Researcher: The target is a DUF4351 domain-containing protein from Paracandidimonas soli. The site is a mostly helical surface with adjoining loops, and the binder is an antibody Fv.

Target sequence: MLTLPSALAPDFEQATRAIEQEYTMSFVMSFERNAEARGKAEGMLSILQYQLSRKFGALPDWVDTRLKQADTDTLVLWSDRILFADTLEEVFEVRN

Starting design: VH: EVQLVESGGGVVQPGRSLRLSCAASGFTISIYPTHWVRQAPGRGLEWVAVIFPGGGSTHYVDSVKGRFTISRDNSKNTLYLQMNSLRAEDTAVYFCASEVVSDGEITHYWGQGTLVTVSS VL: DIQMTQSPSSLSASVGDRVTITCRASQSRILTVNWYQQKPGKAPNLLIFANFFLASGVPSRFSGSGSGTEFTLTISSLQPEDFAAYYCLQNIYYPGTFGQGTRLEIK

The two are predicted to dock like this:
């Protein structure tokens, strides 16, 4: 039929979210295909920062602070969350 | 099949305006971050501006803030750079570039550039 | 603004040589850096994204490394087609900033 801007149709908003998820999944697939960097904490940190920047735009200073402090388990957690997060804060949210 | 084609360059006097266009084909430009990058003759690359997907946050290099506006028209699959109050130091080849990610492949597509010359 | 200082500004090397190009960031922040190749009269092409990862279709002789404020591009065995200019870019913090470029000449 037709594709409308997201402001005009709910189906367009759903399609936009699907495209964003495919975009995020493509970064995950690229990380897995670049096996040399996979399993290294430096590689994980680098691709996570790149994904955050591309999904959410300019990164505020507090993101740098959080990334500097993260261990590998935390980086994995944030990498899983980025797929479905609507905001940068949702990626880094502390939960019990 | 994927192409970015810039147009709208030319020779203009200082203080005048130009609008650059970057027509995309083979992919949807609005779902990827898209940039303008310039290169003065014989010089290196300078990042100029970006527009992000969605609500389209924008950022600019300081030397063009208030004078240049990046935008896109999704119905035409086209990126624009409105350049006002042009100065001699804006003389450059202007490239558009898009960060495309599909099927686990990461590629940046670049146009071939359009020359803007600002001189009396 | 984060400045990227690239070195060397130019170098000459022979086919088969290992070549290393370095960019240093002006601030100690976590950064990911992209590397681009530009041949004379052409648009740039992405080689490496996010410090380490090869872009689609890029030969495996290209590799990237870096952490802290120092980032490198390495060509492990230089080929005749690698004659070009090379640029690093940080595009995490805005404005984005390119290094000044390195011109690689093949002897």
């Amino acid at each position: 039929m037709l594709t409308l801007p997201s402001a005009l149709a709910p189906d367009f908003e759903q399609a936009t979210r699907a495209i964003e998820q495919e975009y995020t999944m493509s970064f995950v697939m690229s990380f897995e295909r670049n096996a040399e960097a996979r399993g290294k904490a430096e590689g994980m940190l680098s691709i996570l920062q790149y994904q955050l920047s591309r999904k959410f735009g300019a990164l505020p200073d507090w993101v740098d602070t959080r990334l500097k402090q993260a261990d590998t388990d935390t980086l994995v957690l944030w990498s899983d969350r980025i797929l479905f997060a609507d905001t940068l804060e949702e990626v880094f949210e502390v939960r019990n | 099949e994927v192409q970015l084609v810039e147009s709208g360059g030319g020779v203009v006097q200082p203080g005048r305006s130009l609008r650059l266009s970057c027509a995309a084909s083979g992919f949807t430009i609005s779902i990827y971050p898209t940039h303008w990058v310039r290169q003065a003759p014989g010089r290196g690359l300078e990042w100029v501006a970006v527009i992000f997907p969605g609500g389209g946050s924008t950022h600019y290099v300081d030397s063009v803030k208030g004078r240049f506006t990046i935008s896109r028209d999704n119905s035409k699959n086209t990126l624009y750079l409105q350049m006002n109050s042009l100065r001699a130091e804006d003389t450059a080849v202007y490239f558009c570039a898009s960060e495309v990610v599909s099927d686990g492949e990461i590629t940046h597509y670049w146009g071939q550039g359009t020359l803007v010359t600002v001189s009396s | 603004d984060i400045q990227m200082t690239q070195s060397p500004s130019s170098l000459s090397a022979s086919v088969g040589d290992r070549v290393t190009i370095t960019c240093r960031a002006s601030q100690s922040r976590i950064l990911t850096v992209n590397w681009y190749q530009q041949k004379p009269g052409k648009a740039p092409n992405l080689l490496i994204f996010a410090n380490f990862f090869l872009a689609s279709g890029v030969p495996s002789r290209f590799s990237g490394s870096g952490s802290g404020t120092e980032f490198t591009l390495t060509i492990s065995s230089l080929q005749p087609e690698d004659f070009a200019a090379y640029y690093c870019l940080q595009n995490i913090y805005y404005p984005g900033t390119f290094g000044q470029g390195t011109r690689l000449e093949i002897k």

Modeller: Every structure and outcome here is computed, and none is measured. H: and L: mark the binder's heavy and light chains, and unprefixed residues belong to the target. Numbering runs sequentially along each chain. Each variant is built on, and compared with, the incumbent, the best design so far.

Researcher: What does L:I30E/L:F52S do?

Modeller: It ranks far worse. In CDR-L1, L:Ile30 rests against Leu45, Leu67 and Lys68, while L:Phe52 in CDR-L2 covers Glu42, Gly43 and Ser46. The variant has no reliable pose, but placing a charge beside leucines and removing a ring could both cost nonpolar packing.

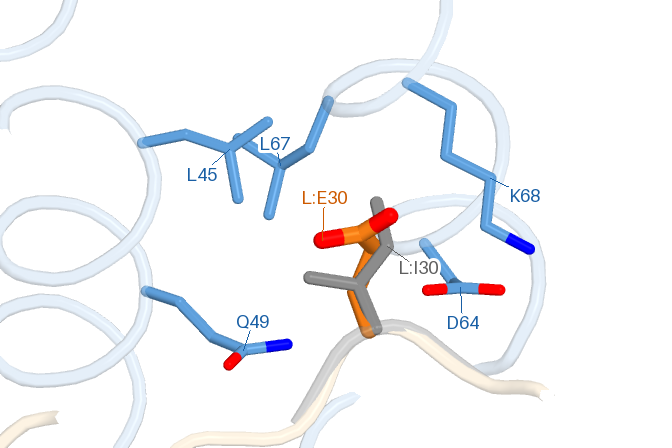
L:I30E, with the old side chain gray, the new one orange, and target residues Leu45, Gln49, Asp64, Leu67 and Lys68 blue. Only one of the repeated predictions is pictured each time, with dashes for its possible hydrogen bonds; the discussion ignores those that don't recur across predictions.

Researcher: And H:G54R, in CDR-H2?

Modeller: Predicted affinity is about the same, so the incumbent stays. The glycine has no consistent partner, whereas arginine forms salt bridges with Glu13 and Glu20. These may only just repay the cost of taking the charges out of water.

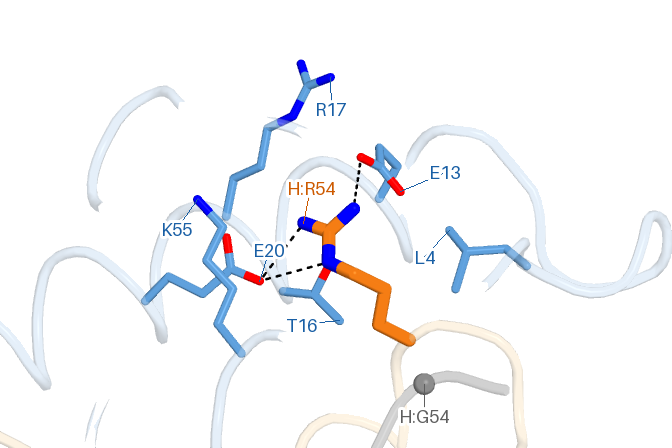
H:G54R with Leu4, Glu13, Thr16, Arg17, Glu20 and Lys55.

Researcher: How does H:F52D/L:F53R fare?

Modeller: The calculation disfavors it. H:Phe52 in CDR-H2 lies against Arg54 and Gly57, and L:Phe53 in CDR-L2 sits among Phe31, Asn34, Ala37, Gly43 and Ile47. Charged groups probably replace that aromatic packing poorly, though the new pose is too uncertain to read.

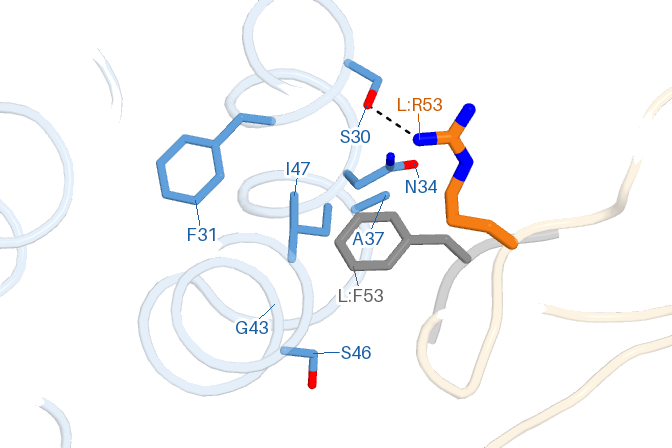
L:F53R with Ser30, Phe31, Asn34, Ala37, Gly43, Ser46 and Ile47.

Researcher: What about H:S57Q, in CDR-H2?

Modeller: It is predicted to improve binding and becomes the incumbent. Serine makes no lasting contact, but glutamine reaches a target loop, touching Gly57 and hydrogen bonding to the Ala58 backbone. The longer polar side chain apparently spans a gap that serine cannot.

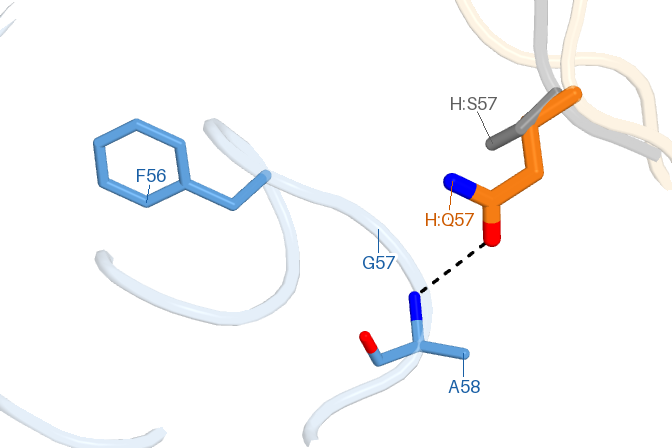
H:S57Q with Phe56, Gly57 and Ala58.

Researcher: What happens with L:N34Q/L:I92Y?

Modeller: Predicted affinity is lower. Either amide at L:34 only grazes Tyr50 and Arg54. In CDR-L3, L:Tyr92 keeps isoleucine's contact with Gln49 and adds Ser53, Leu59 and a hydrogen bond to Asp64. However, CDR-L1 loses backbone hydrogen bonds to Lys68 and Asp64, so the added bulk may displace that loop.

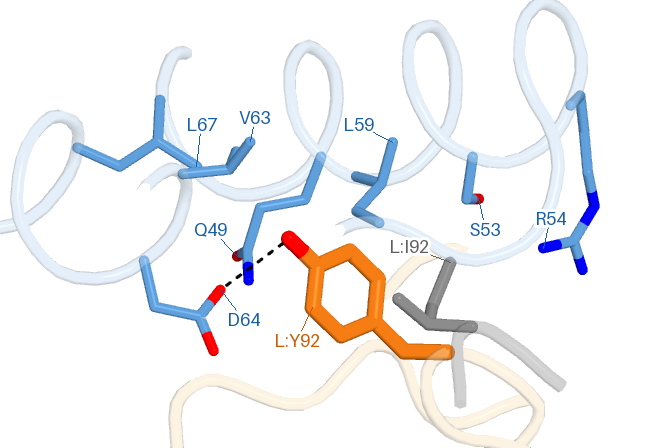
L:I92Y with Gln49, Ser53, Arg54, Leu59, Val63, Asp64 and Leu67.

Researcher: And H:F52L/L:Y93T?

Modeller: That pair is strongly disfavored by the calculation, and no dependable pose emerges. L:Tyr93 in CDR-L3 only brushes Gln49, Leu59 and Asp64 in the incumbent. Losing the flat H:Phe52 ring against Arg54 and Gly57 is therefore a plausible cause, but neither mutation is isolated.

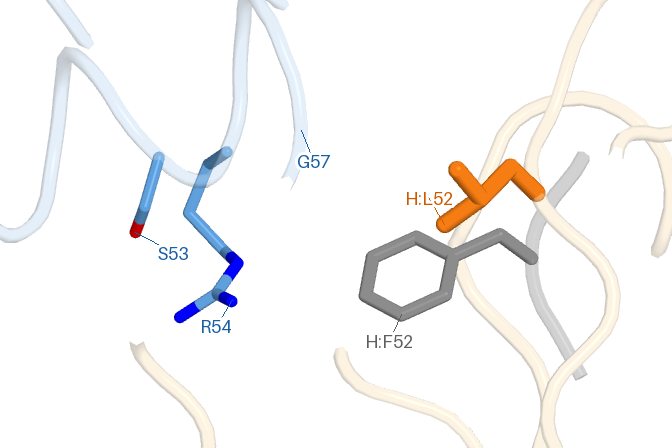
H:F52L with Ser53, Arg54 and Gly57.

Researcher: Where does H:G104A/L:F53L rank?

Modeller: Far worse than the incumbent. H:Gly104 in CDR-H3 makes a backbone hydrogen bond to Arg33, while alanine merely skims Ser26 and Met29. L:Leu53 keeps Phe31 and Asn34 but loses Gly43 and Ile47, and neighbouring L:Phe52 loses Glu42. A stiffer loop and an underfilled patch could both contribute.

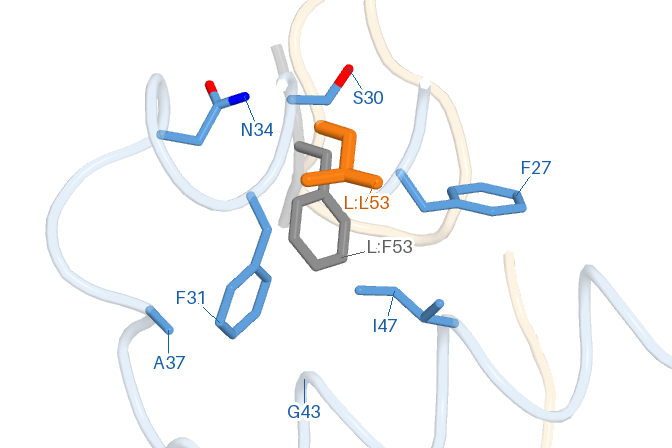
L:F53L with Phe27, Ser30, Phe31, Asn34, Ala37, Gly43 and Ile47.

Researcher: What does H:P33L/L:F53L give?

Modeller: It is predicted to impair binding. H:Leu33 in CDR-H1 presses on Arg54, which proline hardly reaches. L:Leu53 now holds Asn34 and Ile47 but gives up Phe31 and Gly43. Both leucine variants suggest that it cannot span the patch as phenylalanine does, although each carries another mutation.

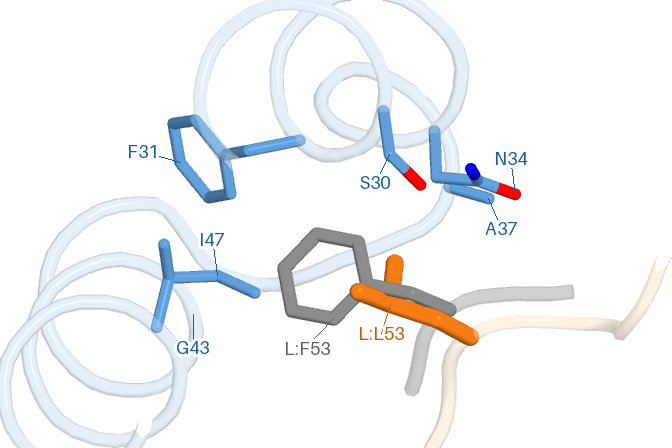
L:F53L with Ser30, Phe31, Asn34, Ala37, Gly43 and Ile47.

Researcher: How about H:G54R/H:V100G?

Modeller: The calculation favors it, and both mutations carry forward. Neither original residue has a steady contact. H:Arg54 forms a salt bridge with Glu20, and H:Gly100 in CDR-H3 lightly touches Tyr23. H:Glu99 switches its hydrogen bond from Tyr50 to Tyr23, H:Ile106 also meets Tyr23, and L:Asn34 bonds to Tyr50. Arginine alone is neutral in the starting design, so glycine may help by letting the loop resettle, but it is never tested separately.

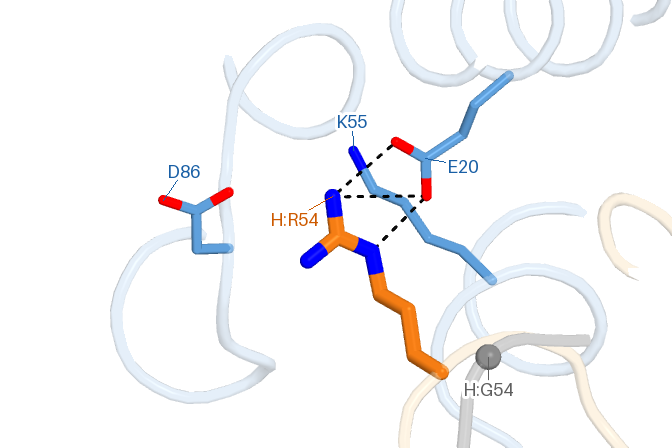
H:G54R with Glu20, Lys55 and Asp86.

Researcher: And H:T28N, in CDR-H1?

Modeller: The ranking is essentially unchanged, and threonine stays. Neither residue steadily engages the target in this comparison, so the swap seems to have little to act on.

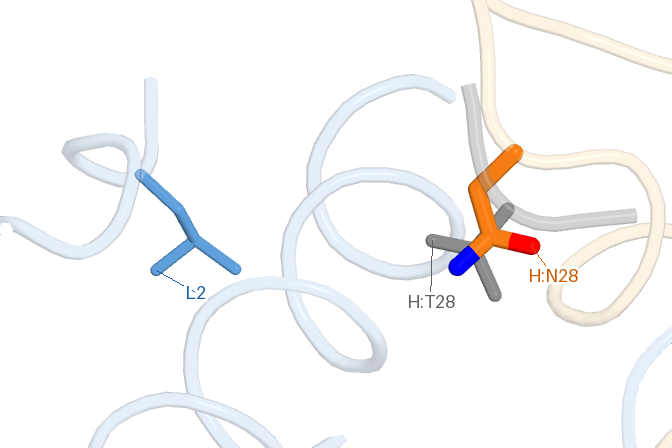
H:T28N with Leu2.

Researcher: What comes of H:I31G/L:N91A?

Modeller: It is predicted to stabilize the complex and takes over as incumbent. Glycine gives up most of H:Ile31's packing with Ile19, but H:Thr28 and H:Tyr32 now meet that residue, perhaps because CDR-H1 can approach more closely. In CDR-L3, L:Ala91 loses asparagine's side-chain hydrogen bond to Arg54 and retains the backbone one. Either mutation could supply the gain.

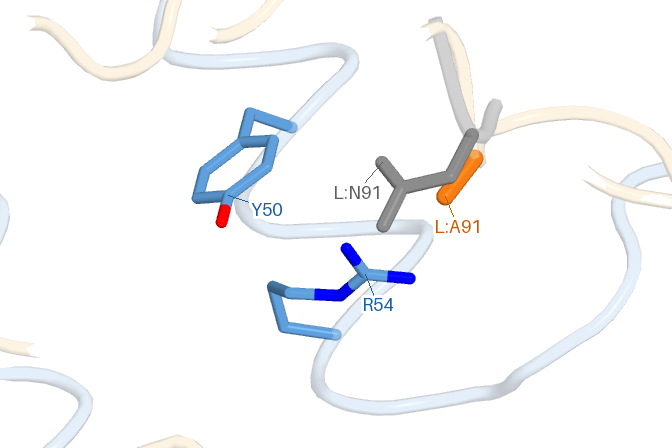
L:N91A with Tyr50 and Arg54.

Researcher: What is the effect of L:Y93F?

Modeller: Predicted affinity hardly moves, so tyrosine remains. It leans on Leu59, while phenylalanine only brushes Leu59 and Gln49. Neither the hydroxyl nor that packing appears to matter much.

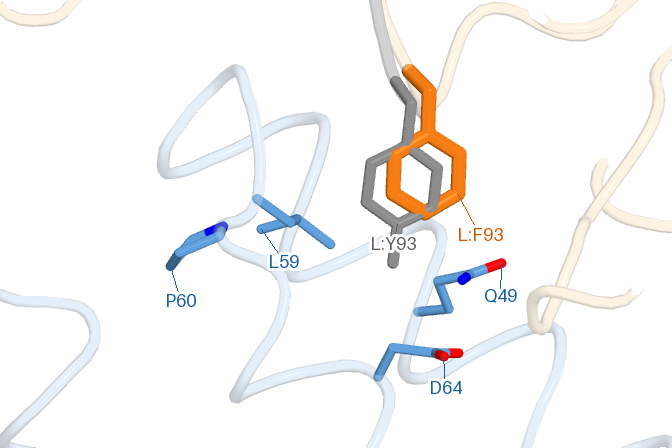
L:Y93F with Gln49, Leu59, Pro60 and Asp64.

Researcher: And H:Y32D, in CDR-H1?

Modeller: It is predicted to destabilize the complex severely. H:Tyr32 lies against Ile19 and Tyr23. Aspartate instead forms a salt bridge with Arg54, and the contacts of H:Ile106 with Tyr23, L:Phe49 with Ser30 and L:Asn51 with Ser46 lose their packing. An ion pair seems a poor exchange for a ring on this hydrophobic surface.

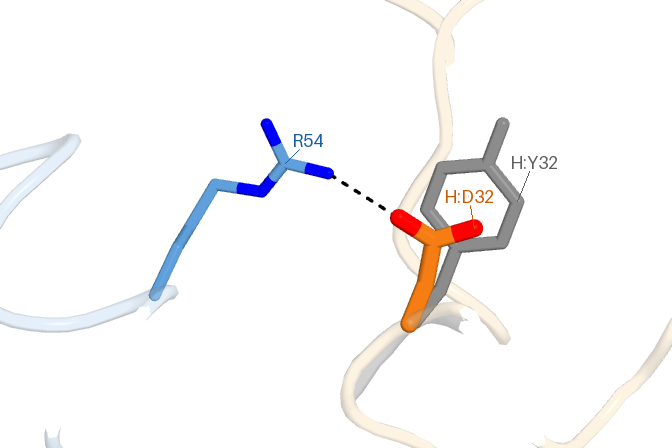
H:Y32D with Arg54, the old binder laid onto the new pose.

Researcher: How does L:I30W/L:Y93R compare?

Modeller: It ranks about level and is not kept. In this incumbent L:Ile30 only grazes Gln49, whereas tryptophan covers Leu45, Gln49, Asp64, Leu67 and Lys68. L:Arg93 trades Leu59 packing for a salt bridge with Asp64, and L:Ser28 loses its backbone bond to Lys68. The contacts do not clearly explain why the added packing brings no gain.

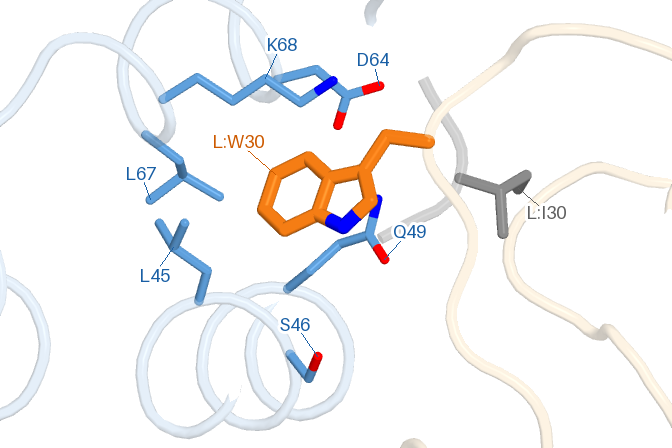
L:I30W with Leu45, Ser46, Gln49, Asp64, Leu67 and Lys68.

Researcher: What about H:G31K/L:S28Y?

Modeller: Its predicted affinity is lower. L:Tyr28 in CDR-L1 keeps serine's backbone bond to Lys68 and adds packing there. H:Lys31 takes up Ile19 while H:Thr28 and H:Tyr32 lose it. That fits the idea that bulk at H:31 holds its neighbours away, though the tyrosine may share the blame.

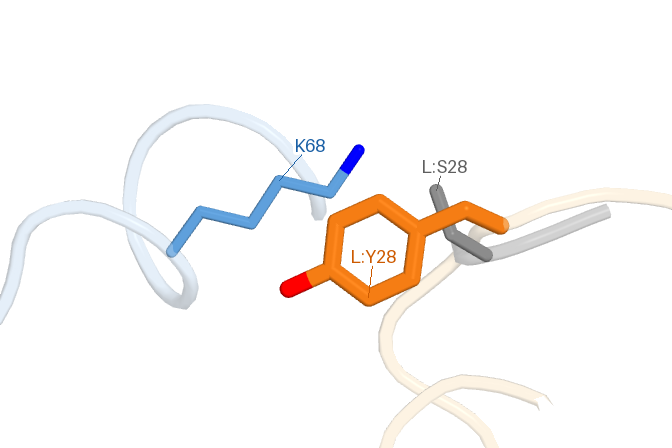
L:S28Y with Lys68.

Researcher: Which design is best overall?

Modeller: The one carrying H:I31G/H:G54R/H:S57Q/H:V100G/L:N91A. It ranks far better than the start, and its interface is predicted with confidence.

Final design: VH: EVQLVESGGGVVQPGRSLRLSCAASGFTISGYPTHWVRQAPGRGLEWVAVIFPRGGQTHYVDSVKGRFTISRDNSKNTLYLQMNSLRAEDTAVYFCASEGVSDGEITHYWGQGTLVTVSS VL: DIQMTQSPSSLSASVGDRVTITCRASQSRILTVNWYQQKPGKAPNLLIFANFFLASGVPSRFSGSGSGTEFTLTISSLQPEDFAAYYCLQAIYYPGTFGQGTRLEIK

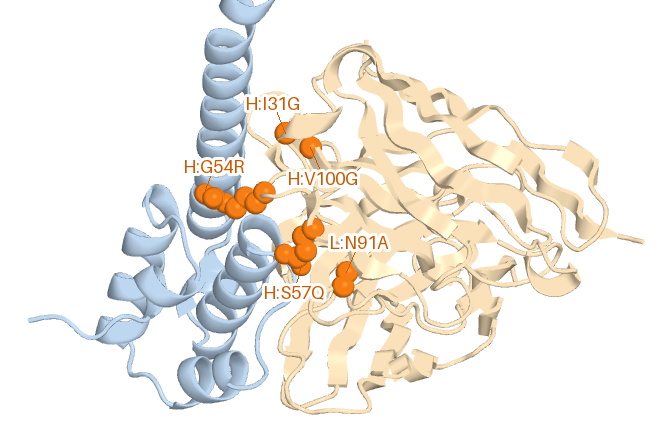
The final complex, with the target pale blue, the binder pale orange and side chains that differ from the start as orange spheres.

Researcher: What does this target want from a binder?

Modeller: The predictions favor aromatic rings along its helices: H:Tyr32 on Ile19 and Tyr23, H:Phe52 on Arg54, L:Phe52 over Gly43, and L:Phe53 between Phe31 and Ile47. Of these, only H:Tyr32 is tested alone. They also favor a polar side chain at H:57 long enough to reach the Ala58 backbone. In the final model, H:Glu99 and the L:Ala91 backbone hold Arg54.

Small residues at H:31, H:100 and L:91, and arginine at H:54, are favored as members of pairs. L:30 appears to accept isoleucine or tryptophan, and L:93 tolerates some variation. The predictions argue against replacing those four rings with charged or smaller side chains, and against added bulk that costs neighbouring residues their packing or backbone hydrogen bonds. A new salt bridge does not by itself ensure higher predicted affinity.